# Fitting a minibinder to a MoaD/ThiS family protein

How can a helical binder cover a mixed surface, where exposed hydrocarbon lies beside charged side chains and open backbone? Burying nonpolar groups is favorable, but polar groups that lose their water need new partners. Here an 84-residue minibinder faces that problem on a MoaD/ThiS family protein from a Candidatus Lokiarchaeota archaeon. All structures and outcomes are in silico predictions rather than measurements.

Target sequence: MNIHTDPINSIRRLDMPKVRMKLLNMFRIDLGKKEVEYEGETMRDIISQFVEEHKDKIKPKLLDDGLLREENIILLNGRDIKYLDEYDTKVKEGDEIHLSIALGGG

Starting binder: QEARPQYLILFALILRNALKRQKPENPEEIEKEIMRELIEALEKNPTTPQQIEKFVRKLLKKYIPNIDDFTIEQFVDLAQSIIQ

Backbone model:
């Protein structure tokens, strides 16, 4: 039902990659979800939507200005975004993100 | 795309955290045993996602008998990502 808002939104959605985000570790446990899906052009677009939707279940210490703090692990197709362009990293249609917190180790 | 090391690191990290919640007698030893068996199995190049799923489920239940399916599935997903 949310895909038919107005013509400008429809045009932007046709250009927007769809990305699956698999939730791991405490994100998985705290949200009770295995995965979520978002549309966006950058990791910032994807992560900001995730945080906005679920911030009431995300521990505040993991958040930073609508995004996730750097001690969280964010893989794009198996590569940690800290070795890419971080939140400016562009995503493609069908990309896969793995999200975990990094507790204590390693 | 050299994703394999990052998936293995994440597998080990999540395993360590699961063992902290379960509080077994020797969590570091259990982690090392599981990771050794996983790496040995991956070296033999399992050919299908179903094969790696069956192996990972058996491996985790061997060392963590009370592990639930919701938790197991994240490890299966990571292992399947390694072989694909």
């Amino acid at each position: 039902m949310n895909i038919h808002t107005d013509p400008i939104n429809s045009i932007r959605r046709l250009d927007m990659p769809k990305v699956r985000m698999k939730l791991l570790n405490m994100f998985r446990i705290d949200l009770g979800k295995k995965e979520v899906e978002y549309e966006g052009e950058t990791m910032r677009d994807i992560i900001s939507q995730f945080v906005e939707e679920h911030k009431d279940k995300i521990k505040p210490k993991l958040l930073d200005d609508g995004l996730l703090r750097e001690e969280n692990i964010i893989l794009l197709n198996g590569r940690d975004i800290k070795y890419l362009d971080e939140y400016d990293t562009k995503v493609k249609e069908g990309d896969e993100i793995h999200l975990s917190i990094a507790l204590g180790g390693g | 795309q050299e994703a394999r090391p990052q998936y293995l690191i994440l597998f080990a990290l999540i395993l360590r955290n699961a063992l902290k919640r379960q509080k077994p007698e020797n969590p570091e030893e259990i982690e090392k045993e599981i990771m050794r068996e996983l790496i040995e199995a991956l070296e033999k190049n399992p050919t299908t996602p179903q094969q790696i799923e069956k192996f990972v489920r058996k491996l985790l239940k061997k060392y963590i008998p009370n592990i639930d399916d919701f938790t197991i599935e994240q490890f299966v997903d990571l292992a399947q990502s390694i072989i694909q």

Each step changes the baseline, the best binder so far. Substitutions come in pairs, so neither alone can be assigned the outcome.

## Step 1: Y7H/Q74M

Binder Tyr7 lies against target Leu75, Gly78 and His98, and Gln74 against target Arg28. They hydrogen-bond to the target backbone at Gly78 and Asn25, respectively. Under Y7H/Q74M, predicted affinity falls sharply.

No reliable binding mode emerges. Histidine lacks tyrosine's reach and methionine lacks glutamine's amide, so both backbone bonds may be lost.

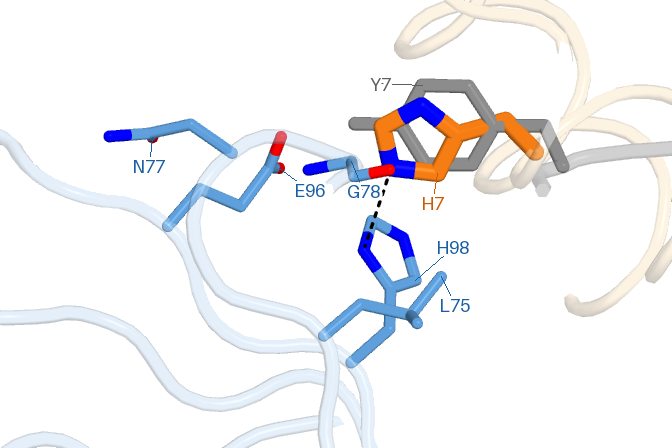
Y7H near target Leu75, Gly78 and His98, with the old side chain gray, the new one orange and target residues blue. These views use one predicted model apiece and draw its polar contacts as dashes; the discussion ignores those that don't recur across predictions.

## Step 2: A3M/L78Q

Binder Ala3 touches target Gly78, and Leu78 touches target Leu24. As for A3M/L78Q, the binder ends up binding far worse in the model.

Its placement is uncertain. Methionine may crowd a tight spot, while glutamine makes a leucine contact polar.

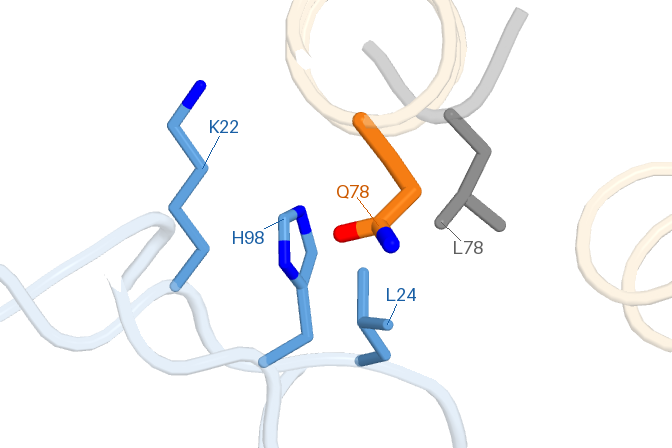
L78Q, overlaid on the baseline pose, near target Lys22, Leu24 and His98.

## Step 3: Q6K/E73V

Binder Gln6 rests on target Leu75 and Gly78, while Glu73 forms salt bridges with target Arg28 and Lys34. Were the binder to take on Q6K/E73V, the expected result would be a large loss of binding.

The model finds no convincing arrangement. Valine cannot make salt bridges, and lysine may be unwelcome near target Arg79.

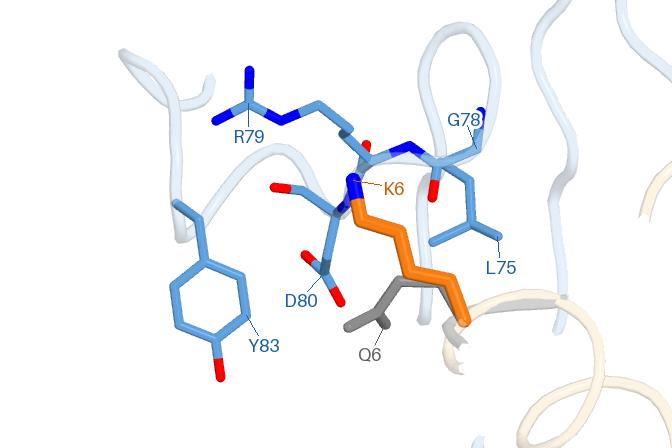
Q6K, overlaid on the baseline pose, near target Leu75, Gly78 and Arg79.

## Step 4: K20Y/E73N

Binder Lys20 has no lasting contact, whereas Glu73 pairs with target Arg28 and Lys34. Under K20Y/E73N, computed affinity drops steeply.

Docking is again unresolved. Asparagine is polar but short and neutral, suggesting that polarity alone may not replace glutamate.

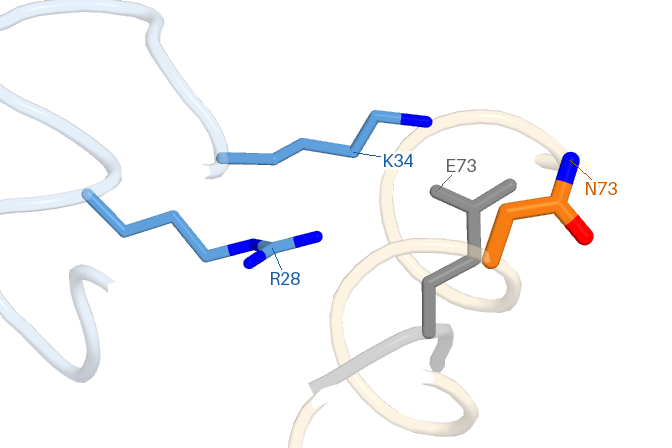
E73N, overlaid on the baseline pose, near target Arg28 and Lys34.

## Step 5: I9R/L13I

Binder Ile9 makes no regular contact, and Leu13 meets target Ala102. With I9R/L13I, the binder ends up with better predicted binding, and this becomes the baseline.

Arg9 lies along target Ile73 and forms a salt bridge with Asp80, while Ile13 only grazes its neighbors. Arginine's hydrocarbon stem and charged tip plausibly suit this boundary between nonpolar and acidic surface.

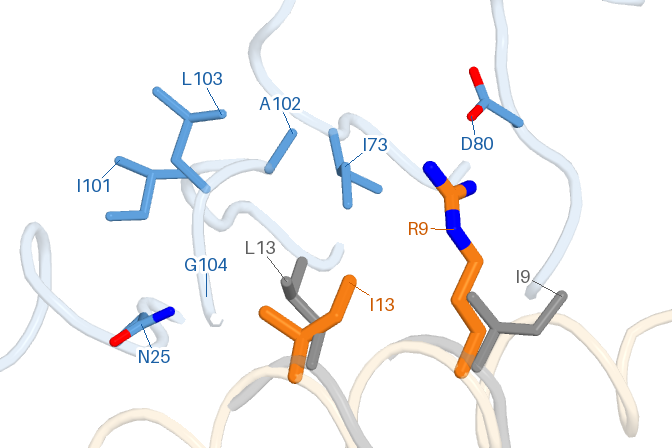
I9R/L13I near target Ile73, Asp80, Ile101 and Ala102.

## Step 6: I13L/I14N

Binder Ile13 brushes target Ala102 and nearby residues, while Ile14 covers target Leu24 and Asn25. Were the binder to adopt I13L/I14N, predicted binding would stay about the same, so the baseline stands.

Leu13 regains its contact with target Ala102, and Asn14 hydrogen-bonds to target Ser100 and the Asn25 backbone. These bonds may merely offset lost nonpolar packing.

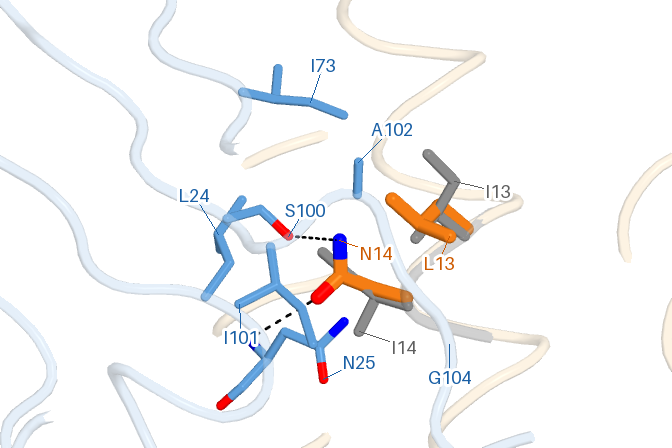
I13L/I14N near target Leu24, Asn25, Ser100 and Ala102.

## Step 7: A3P/T71E

Binder Ala3 sits on target Gly78, and Thr71 has no steady partner. Under A3P/T71E, predicted affinity moves upward, and both substitutions are kept.

Pro3 reaches target Arg79 as well as Gly78, while Glu71 skims target Ile29. Proline is often tolerated at the start of a helix, and its compact ring may fit this target loop well.

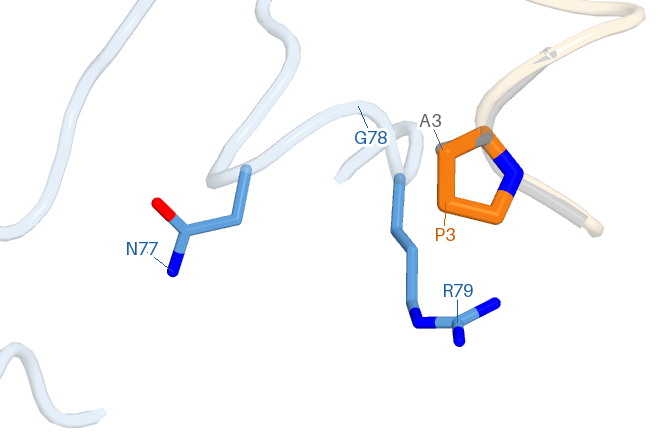
A3P near target Asn77, Gly78 and Arg79.

## Step 8: E2D/D77Y

Binder Glu2 pairs with target Arg79. Binder Asp77 pairs with target Lys22 and hydrogen-bonds to His98, though it lies near the like-charged Glu96. As for E2D/D77Y, modelled binding ends up much weaker.

Tyr77 hydrogen-bonds to target Glu96 and His98, but both salt bridges disappear, as does binder Tyr7's backbone bond. These losses probably outweigh the relief of repulsion.

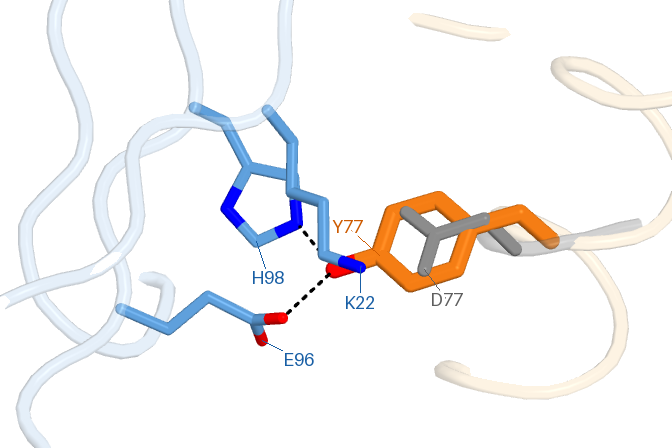
D77Y near target Lys22, Glu96 and His98.

## Step 9: F70Y/E73N

Binder Phe70 nestles against target Arg28, Gly32, Lys33 and Lys34, its backbone hydrogen-bonded to Arg28. Glu73 supplies the neighboring salt bridges. Were the binder to carry F70Y/E73N, a severe loss of binding would be expected.

No dependable complex is found. The added hydroxyl might not fit, but E73N also accompanied the loss in step 4, making it the likelier cause.

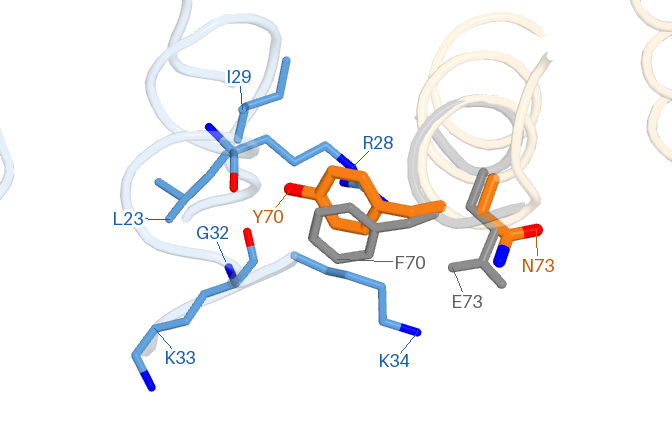
F70Y/E73N, overlaid on the baseline pose, near target Arg28, Gly32, Lys33 and Lys34.

## Step 10: Q1E/R21K

Binder Gln1 touches target Tyr83 and hydrogen-bonds through its backbone to Arg79. Binder Arg21 leans on target Ile29. Under Q1E/R21K, computed affinity moves downward.

Glu1 keeps both contacts, while Lys21 hardly reaches target Ile29. So small a difference does not clearly explain the decline.

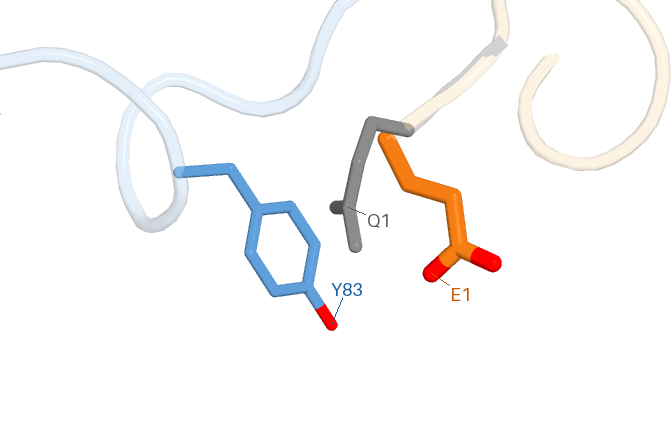
Q1E beside target Tyr83.

## Step 11: I14S/N17F

Binder Ile14 covers target Leu24 and Asn25, while Asn17 hydrogen-bonds to target Asn25 and touches Leu103. With I14S/N17F, the binder ends up binding better in the model, giving a new baseline.

Ser14 now supplies the bond to target Asn25, and Phe17 spreads over Asn25, Met26 and Ile29. The pair seems to divide the work, satisfying a polar group while burying nonpolar surface. The gain comes despite binder Glu73 losing its bridge to target Arg28.

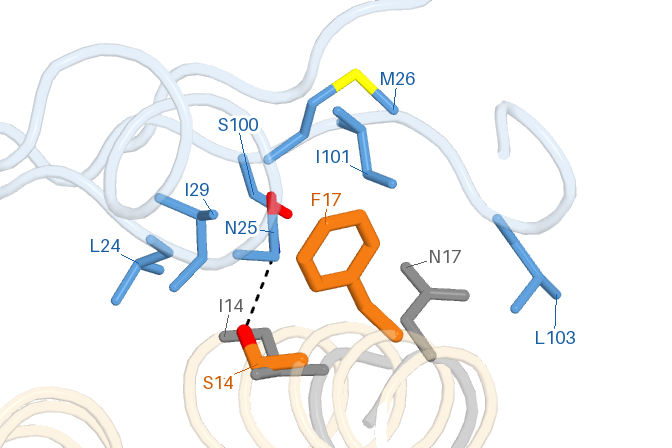
I14S/N17F near target Asn25, Met26 and Ile29.

## Step 12: E2R/L78K

Binder Glu2 now only skirts target Gly78 and Arg79, and Leu78 rests on target Leu24. Were the binder to take on E2R/L78K, predicted binding would suffer greatly.

The binder docks differently, with Arg2 unengaged and Lys78 just brushing target Leu75 and Gly78. As in step 2, a polar replacement probably suits Leu24 poorly.

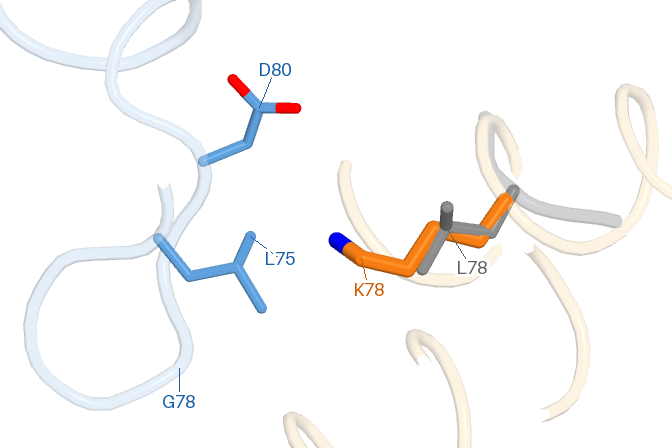
L78K near target Leu75, Gly78 and Asp80, with the baseline binder overlaid on the new pose.

## Step 13: Q1D/S14N

Binder Gln1 contacts target Arg79 and Tyr83, and Ser14 hydrogen-bonds to target Asn25. Under Q1D/S14N, expected affinity declines.

Asp1 preserves its contacts and Asn14 adds hydrogen bonds, including one to target Ser100. However, binder Phe17 leaves target Met26 and Ile29 for Ile101, Ala102 and Leu103. Asparagine, harmless in step 6, may displace the ring introduced since then.

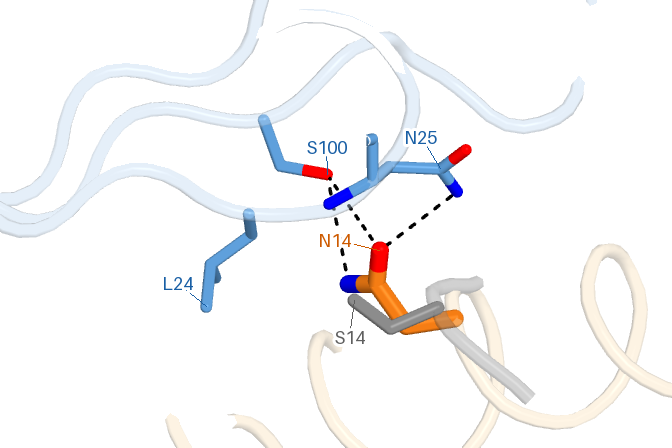
S14N near target Leu24, Asn25 and Ser100.

## Step 14: Q6N/R21L

Binder Gln6 touches target Leu75, and Arg21 touches target Ile29. As for Q6N/R21L, predicted binding ends up about as good as before, and the baseline stays.

Asn6 adds a hydrogen bond to the target's Gly78 backbone, but Leu21 scarcely meets Ile29, and binder Arg9 loses its bridge to target Asp80. Gains and losses may cancel.

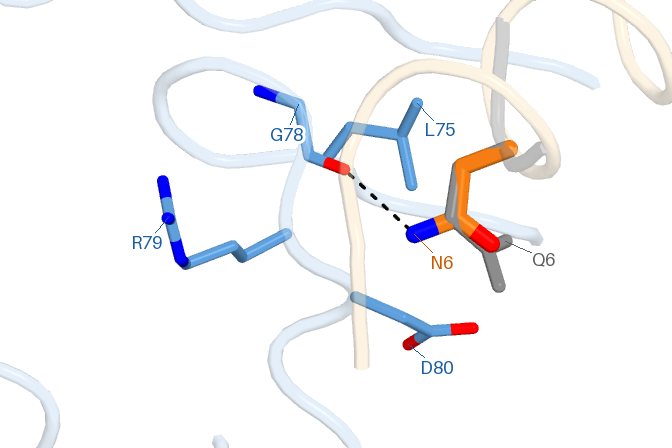
Q6N near target Leu75, Gly78 and Asp80.

## Step 15: Q1F/R16M

Binder Gln1 meets target Arg79 and Tyr83, while Arg16 lies on target Leu103. Were the binder to adopt Q1F/R16M, the computed result would be a major loss of binding.

The binding mode changes, and neither new residue holds a contact. Why these nonpolar side chains shift the binder is unclear.

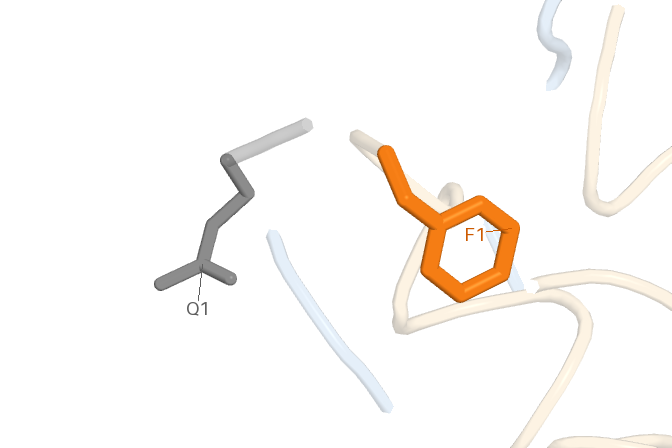
Q1F, with the baseline binder overlaid on the new pose and no target residue close enough to draw.

## Step 16: L10F/E73D

Binder Leu10 fits among target Leu24, Ile73, Leu75 and Ser100, and Glu73 pairs with target Lys34. Under L10F/E73D, predicted affinity plunges.

Phe10 retains only target Ile73 and Ser100, while Asp73 gives up the salt bridge and touches target Tyr83. The ring may be too bulky, and aspartate too short.

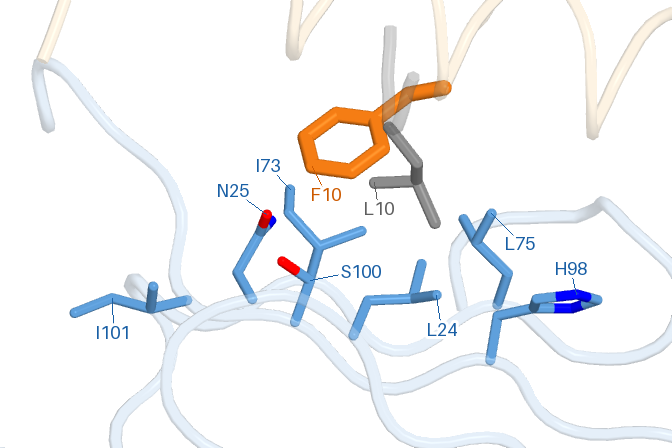
L10F near target Leu24, Ile73, Leu75 and Ser100.

## The resulting binder

The best design comes from step 11 and carries A3P/I9R/L13I/I14S/N17F/T71E. It is predicted to bind far better than the starting binder, with a confidently modelled interface.

Final binder: QEPRPQYLRLFAISLRFALKRQKPENPEEIEKEIMRELIEALEKNPTTPQQIEKFVRKLLKKYIPNIDDFEIEQFVDLAQSIIQ

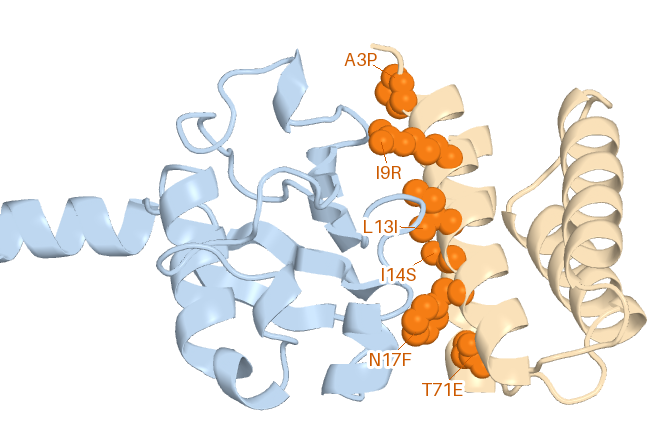
The final complex, with the target pale blue, the binder pale orange and side chains that differ from the start as orange spheres.

## What this target wants

The predictions favor a nonpolar center: binder Leu10 and Leu78 on target Leu24, with Tyr7 covering Leu75 and bonding to the Gly78 backbone. Around it, they favor compact Pro3 against the target's Gly78 loop, and small, polar Ser14 at target Asn25 paired with aromatic Phe17 over Met26 and Ile29. Binder Phe70 and Gln74 hold the target's Arg28 region through packing and backbone hydrogen bonds.

At the edges, the favored design matches charges: binder Arg9 with target Asp80, Glu73 with Lys34, and Asp77 with Lys22.

With the caution that every substitution had a companion, the predictions argue against shortening or neutralizing binder Glu73, making Leu78 polar, enlarging Leu10 or placing an acid at position 1. Extra hydrogen bonds appear to offer little when they cost existing packing or salt bridges.